Nanobody design against a glutaredoxin family protein

The target, a glutaredoxin family protein from unclassified candidate division NC10: MDRHPLDARATLGLVRPCRKFFVKVGEEVFVWDRDQEEVPDEALRRHFVHADGLIRIPVLILGTTTAVRGFLPDVYAELLSSASR

The starting nanobody, numbered sequentially rather than by an antibody scheme: QVQLQESGGGSVQAGGSLTLSCAASGYTFRLYHMGWFRQAPGKENEGVAAIAGIGGKTTYADSVKGRFTISRDNAKDTVYLRMNSLKPEDTAIYYCASLNRGSTSRSAARYWGQGTQVTVSS

The two are predicted to dock like this:
């Protein structure tokens, strides 16, 4: 078991394939969607990688399409409900 | 292709009411924040109301609090703005927009509708 968190390159490899991103910023949820706008690697790094170059946690990857950064149980519930239906 | 189409605009006397609708297509509506903006002649575009996708939290500009209500119907992919106690100062073109966050800031808007005119007479 590797006890080191993901670095920037590995984090980008994990989230870049996704098309939808839900990110906790303070008390708000920011939403990005590749079907509606460009999502450059710089934006993914800003929101999924810490200043020290390691992955920000928690991160949820749902299927191969959606990444969520931050503790967002209502978002998790909605995404899981939509996927099962 | 994201498309937003406003309807429900028109002319009313001061004190009257109107409800605007915005039909959305081309994306998964329930996951996104939506908002209403307006632009009066000679004035800057200003945010009026926003509603979160998940959770449905609402935000209003101070000038419309208590008079306007934003709501959404995720089954119909439609957002609404119910406008009560209308004033001549509410005269503007009203725009529906998809937002990347739950804010009435113009910088949050990503896709815009074509607008619907609201005219409030004295």
């Amino acid at each position: 078991m590797d006890r080191h968190p993901l670095d920037a390159r590995a984090t980008l490899g994990l989230v870049r394939p996704c098309r939808k991103f839900f990110v906790k910023v303070g008390e708000e949820v920011f939403v990005w969607d590749r079907d509606q706008e460009e999502v450059p690697d710089e934006a993914l790094r800003r929101h999924f990688v810490h200043a020290d170059g390691l992955i920000r946690i928690p991160v949820l990857i749902l299927g191969t399409t959606t990444a969520v950064r931050g503790f967002l149980p209502d978002v998790y519930a909605e995404l899981l409900s939509s996927a099962s239906r | 292709q994201v498309q937003l189409q406003e309807s429900g605009g028109g002319s009313v006397q001061a004190g009257g009411s109107l409800t605007l609708s915005c039909a959305a297509s081309g994306y998964t509506f329930r996951l996104y924040h939506m908002g209403w903006f307006r632009q009066a002649p000679g004035k800057e575009n200003e945010g009026v109301a926003a509603i979160a996708g998940i959770g449905g939290k609402t935000t209003y500009a101070d000038s419309v609090k208590g008079r306007f209500t934003i709501s959404r119907d995720n089954a119909k992919d439609t957002v609404y703005l119910r406008m009560n106690s209308l004033k001549p100062e509410d005269t503007a073109i009203y725009y529906c927009a998809s937002l990347n966050r739950g804010s009435t800031s113009r910088s949050a808007a990503r896709y815009w509708g074509q607008g619907t005119q609201v005219t409030v007479s004295s």

All structures and binding effects described here are computed predictions, not laboratory measurements.

1. Problem: What happens when the nanobody's leucine 31, in CDR1, is changed to methionine? Solution: The variant ranks about the same as the starting design and is not kept. Like leucine, methionine rests against the target's Phe22, Glu78 and Leu79, so either flexible, nonpolar side chain seems to suit this largely hydrophobic patch.

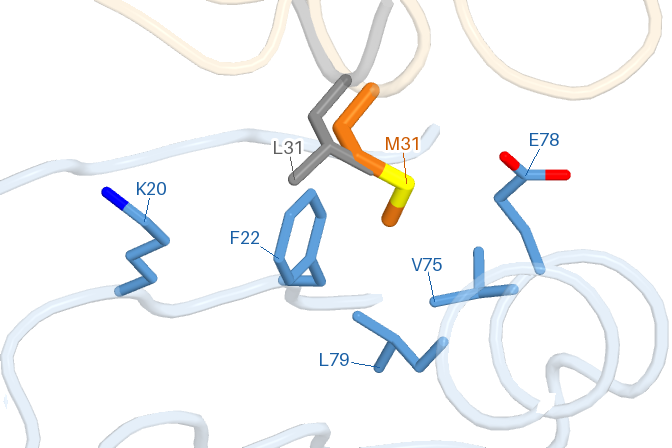
Leucine 31 to methionine near the target's Phe22, Glu78 and Leu79, with the old side chain gray, the new one orange and target residues blue. Here and below, any dashes link polar atoms that lie close in one sampled model; the text counts only contacts that most of the models share.

2. Problem: Does mutating tyrosine 32 to phenylalanine in CDR1 make a difference? Solution: Predicted binding is essentially unchanged, and tyrosine stays. The ring still lies against the target's Val31 and Asp33, but the hydrogen bond to Asp33 disappears with the hydroxyl. That bond appears to contribute little.

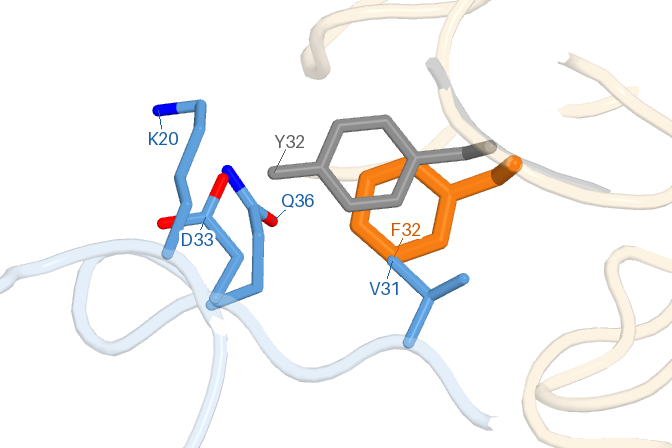
Tyrosine 32 to phenylalanine, beside the target's Val31 and Asp33.

3. Problem: How does asparagine 100 to isoleucine, in CDR3, fare? Solution: It ranks level with the starting design and is set aside. The backbone hydrogen bond to the target's Val31 survives, and isoleucine adds packing against Phe30 and Trp32. The nanobody's His33 also reaches target Val31, but its Tyr111 loses hold of target Gln36, so gains and losses may cancel.

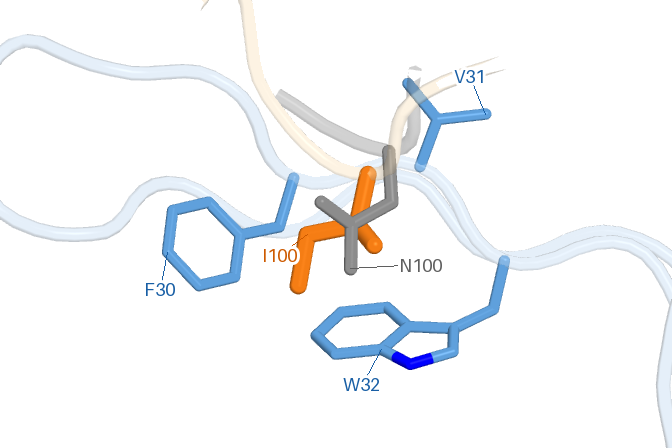
Asparagine 100 to isoleucine, with the target's Phe30, Val31 and Trp32.

4. Problem: What follows from glycine 55 to serine in CDR2? Solution: This mutation is predicted to strengthen binding, giving a new best design so far. Neither residue makes lasting contact with the target. Elsewhere, the nanobody's Ser98 gains a hydrogen bond to target Gln36, while Tyr111 loses one to that residue's backbone. Serine may restrict the loop's flexibility, but the contacts offer no clear explanation.

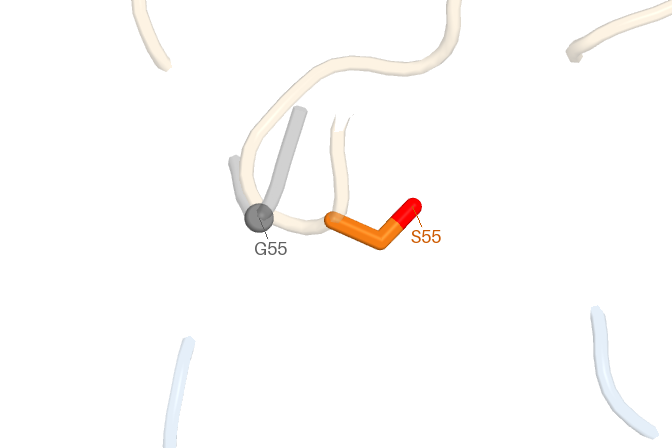
Glycine 55 to serine, with no target residue near enough to draw.

5. Problem: What is the effect of arginine 110 to alanine in CDR3? Solution: The variant ranks better and becomes the best design so far. Alanine gives up the salt bridge to the target's Glu37 but still touches that loop residue, and the nanobody's Tyr32 now packs against target Gln36. An exposed salt bridge can be worth little in water, and a shorter side chain may let the target loop settle closer.

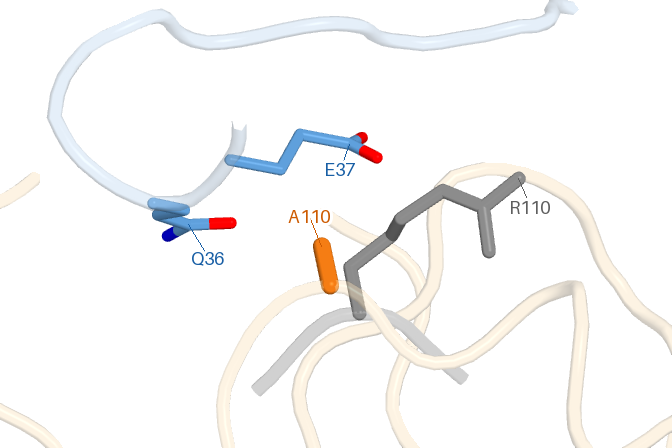
Arginine 110 to alanine, next to the target's Gln36 and Glu37.

6. Problem: With Ser55 and Ala110 in place, what does isoleucine 54 to serine do in CDR2? Solution: It is predicted to weaken binding greatly and is dropped. Isoleucine leans on the target's Asp74, whereas serine only grazes Val29. A small polar group probably cannot replace the nonpolar bulk at this spot.

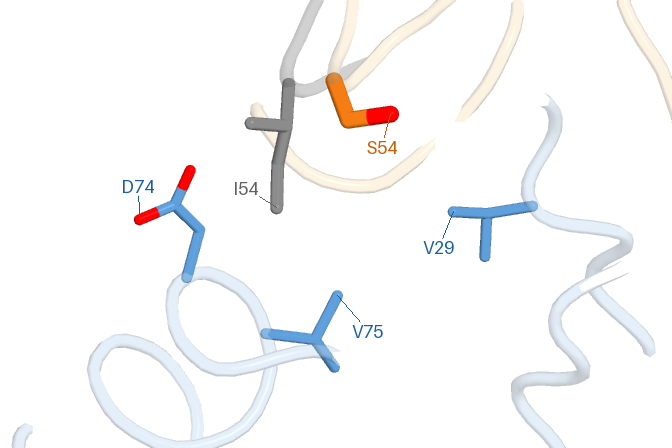
Isoleucine 54 to serine, with the target's Val29, Asp74 and Val75.

7. Problem: Can the nanobody exchange tyrosine 32 for leucine? Solution: The variant ranks worse, so tyrosine remains. Tyrosine touches the target's Val31, Asp33 and Gln36 and hydrogen bonds to Asp33, while leucine holds none of these contacts. The nanobody's Ala110 also parts from target Glu37. Since phenylalanine is tolerated, the flat ring seems to matter more than hydrophobicity alone.

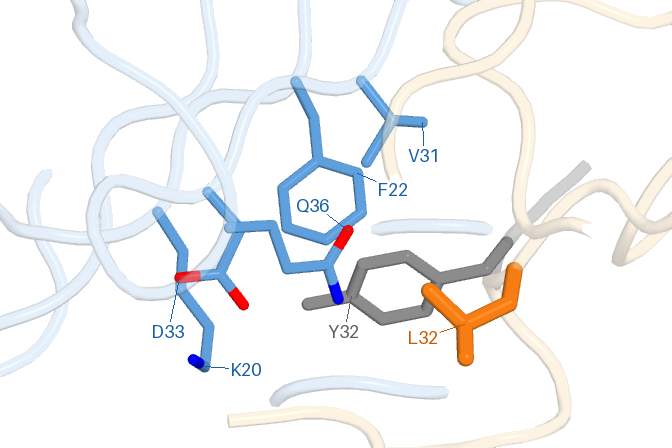
Tyrosine 32 to leucine, near the target's Val31, Asp33 and Gln36.

8. Problem: What about alanine 110 to glycine in CDR3? Solution: Predicted binding weakens, and alanine is retained. Its methyl group sits against the target's Glu37, whereas glycine merely brushes Gln36 and Glu37. The cost may come from lost packing, a looser backbone or both.

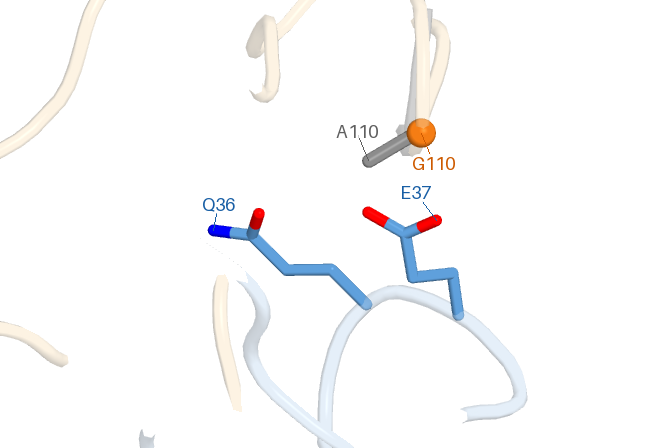
Alanine 110 to glycine, beside the target's Gln36 and Glu37.

9. Problem: How do tyrosine 27 to aspartate and arginine 30 to leucine act together in CDR1? Solution: The pair ranks far worse and is discarded. Asp27 forms a salt bridge with the target's Lys20, where tyrosine only skimmed Gln36. Leu30 still touches target Glu78 but cannot keep arginine's salt bridge. The nanobody shifts, pulling its Tyr32 off target Asp33 and Gln36, and its Ala110 off target Glu37. The effects of the two mutations cannot be separated.

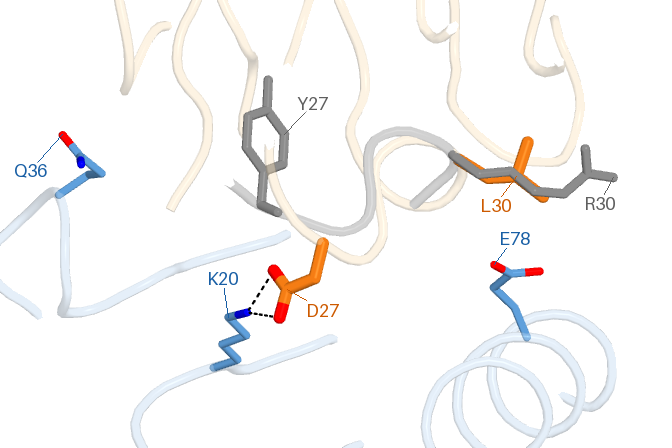
Tyrosine 27 to aspartate and arginine 30 to leucine, with the target's Lys20, Gln36 and Glu78.

10. Problem: What results from asparagine 100 to threonine combined with alanine 110 to arginine, both in CDR3? Solution: This variant ranks worse than the best design so far, which stands. Threonine keeps the backbone bond to the target's Val31 but lacks the hydrogen bond that asparagine now makes to Glu37. Arginine restores its salt bridge to Glu37, and the nanobody's Tyr32 leaves target Gln36. This agrees with variant 5, although threonine may share responsibility.

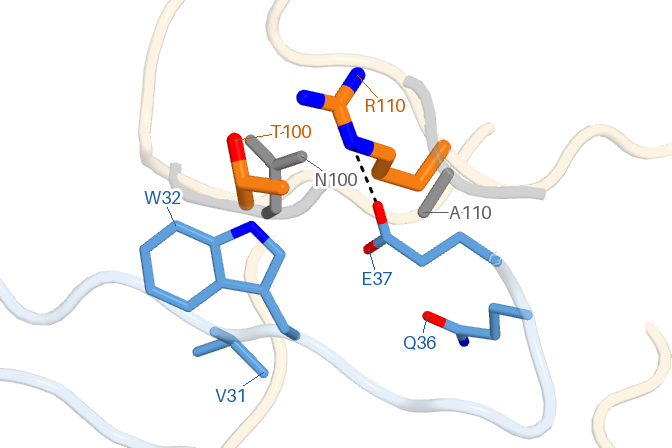
Asparagine 100 to threonine and alanine 110 to arginine, near the target's Val31, Gln36 and Glu37.

11. Problem: What if leucine 31 becomes lysine in CDR1 and serine 98 becomes phenylalanine in CDR3? Solution: The ranking is far worse, and neither mutation is kept. The nanobody cannot be placed reliably, so its new contacts are unknown. In the best design so far, Leu31 nestles among the target's Phe22, Val75, Glu78 and Leu79, and Ser98 hydrogen bonds to target Gln36. Burying a charge at the first site or crowding the second could each be costly.

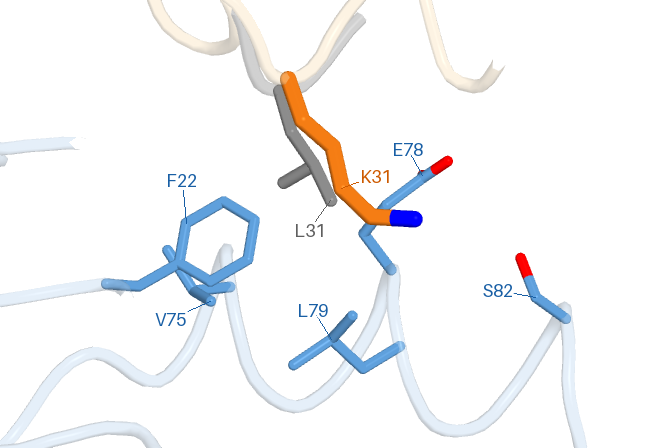
Leucine 31 to lysine, with the target's Phe22, Val75, Glu78 and Leu79.

12. Problem: How does tyrosine 32 to arginine in CDR1 compare? Solution: It is predicted to weaken binding and is not adopted. Arginine packs against the target's Val31 and Asp33, forms a salt bridge with Asp33 and hydrogen bonds to Gln36. The nanobody's Asn100 gains a bond to the backbone of target Val31, though Ala110 loses target Glu37. The new polar contacts apparently do not make up for the aromatic ring.

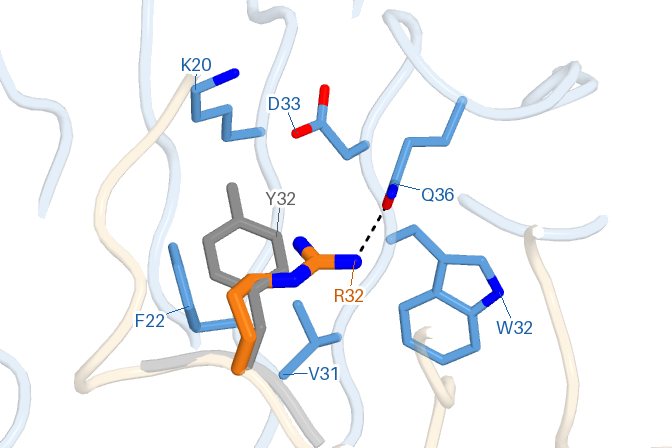
Tyrosine 32 to arginine, among the target's Val31, Asp33 and Gln36.

13. Problem: Does serine 107 to aspartate in CDR3 change anything? Solution: The ranking hardly moves, and serine stays. Neither side chain engages the target consistently, which probably explains why the added charge is tolerated.

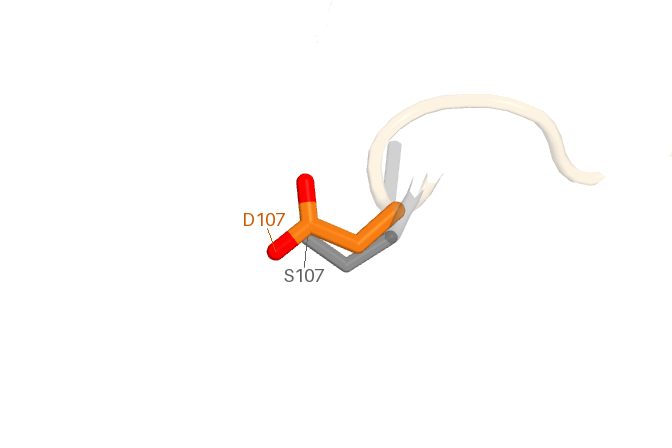
Serine 107 to aspartate, with no target residue within drawing range.

14. Problem: What comes of arginine 30 to tyrosine in CDR1? Solution: Predicted binding is much weaker, so arginine is retained. No dependable binding position emerges for the variant. Arginine lies along Glu78 on the target's helix and pairs with its charge, which neutral tyrosine cannot do. Together with variant 9, this suggests that the salt bridge helps anchor the nanobody.

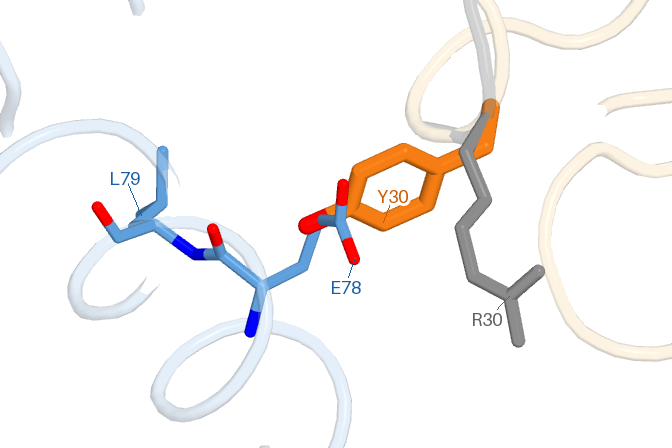
Arginine 30 to tyrosine near the target's Glu78 and Leu79, with the variant overlaid on the earlier design's pose.

15. Problem: Where does serine 98 to tyrosine, in CDR3, leave the design? Solution: It ranks worse and is passed over. Serine's hydrogen bond to the target's Gln36 gives way to packing there, plus hydrogen bonds to Glu37 and the backbone of Val31 and Asp33. The nanobody's Asn100 also gains a bond to target Val31. However, its Tyr32 loses packing against target Asp33 and Gln36, and Ala110 loses target Glu37, suggesting that the large ring displaces useful neighbors.

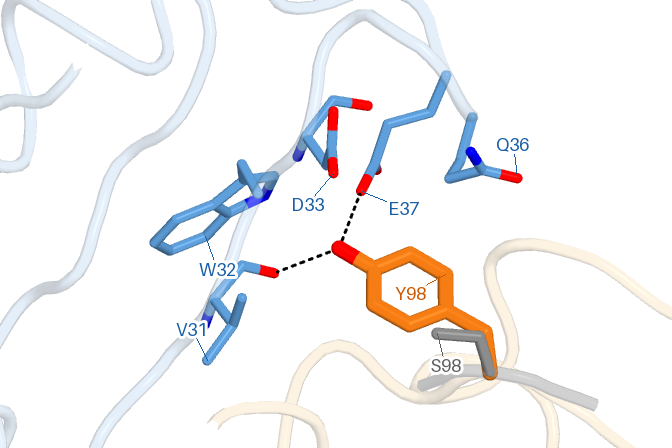
Serine 98 to tyrosine, with the target's Val31, Asp33, Gln36 and Glu37.

16. Problem: How does the design respond to leucine 31 to tyrosine in CDR1? Solution: A large loss of binding is predicted, and leucine stays. The modelled placement is too uncertain to assign contacts. The patch formed by the target's Phe22, Val75, Glu78 and Leu79 accepts leucine or methionine, so a rigid ring with a polar tip is probably a poor fit.

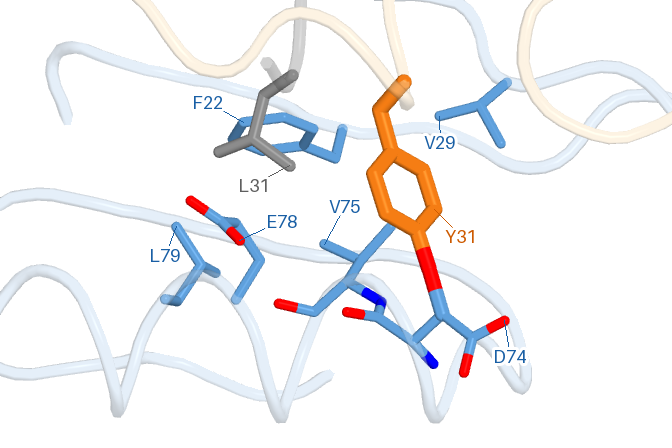
Leucine 31 to tyrosine, near the target's Phe22, Val75, Glu78 and Leu79.

17. Problem: What do histidine 33 to asparagine in CDR1 and isoleucine 54 to valine in CDR2 do together? Solution: They are predicted to strengthen binding, and both are kept. Asparagine preserves histidine's hydrogen bond to the backbone of the target's Val29, while valine packs against Val29 instead of Asp74. The nanobody's Ser55 now hydrogen bonds to target Glu28, and its Asn100 touches target Trp32. Smaller side chains may allow a closer fit to the strand, but neither mutation can be credited alone.

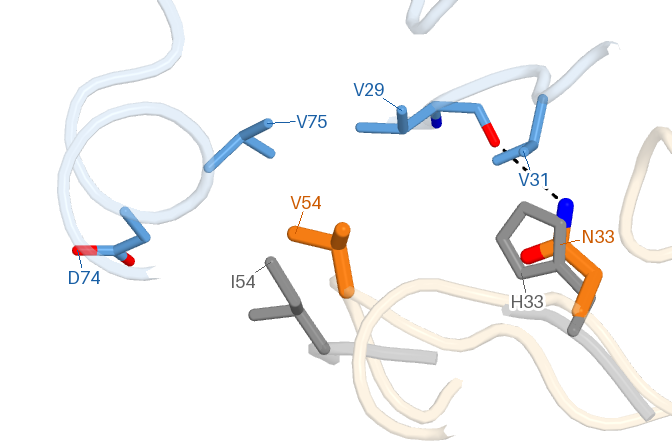
Histidine 33 to asparagine and isoleucine 54 to valine, with the target's Val29, Val31 and Asp74.

Variant 17 is the best overall, carrying glycine 55 to serine, arginine 110 to alanine, histidine 33 to asparagine and isoleucine 54 to valine. It ranks far better than the starting design, and its predicted interface is moderately confident.

Its sequence: QVQLQESGGGSVQAGGSLTLSCAASGYTFRLYNMGWFRQAPGKENEGVAAIAGVSGKTTYADSVKGRFTISRDNAKDTVYLRMNSLKPEDTAIYYCASLNRGSTSRSAAAYWGQGTQVTVSS

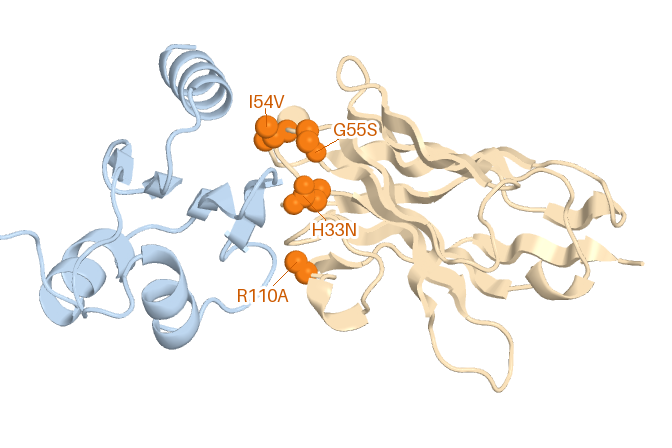
The final complex, with the target pale blue, the nanobody pale orange and side chains that differ from the start as orange spheres.

Against the target's helix, the predictions favor arginine at nanobody position 30 to pair with Glu78, and leucine or methionine at 31 to fill the patch beside Phe22 and Leu79. Along the target's strand, they favor an aromatic ring at nanobody position 32, hydrogen bonds from positions 33 and 100 to the target backbone, a branched nonpolar residue at 54 and serine at 55. Near the target's Gln36 and Glu37, small side chains do best: serine at nanobody position 98 and alanine at 110.

The predictions argue against losing the charge at nanobody position 30, placing tyrosine at 31 or 98, removing the ring at 32, using serine at 54, or putting glycine or arginine at 110. Extra salt bridges and hydrogen bonds do not appear to pay when they come at the expense of neighboring packing.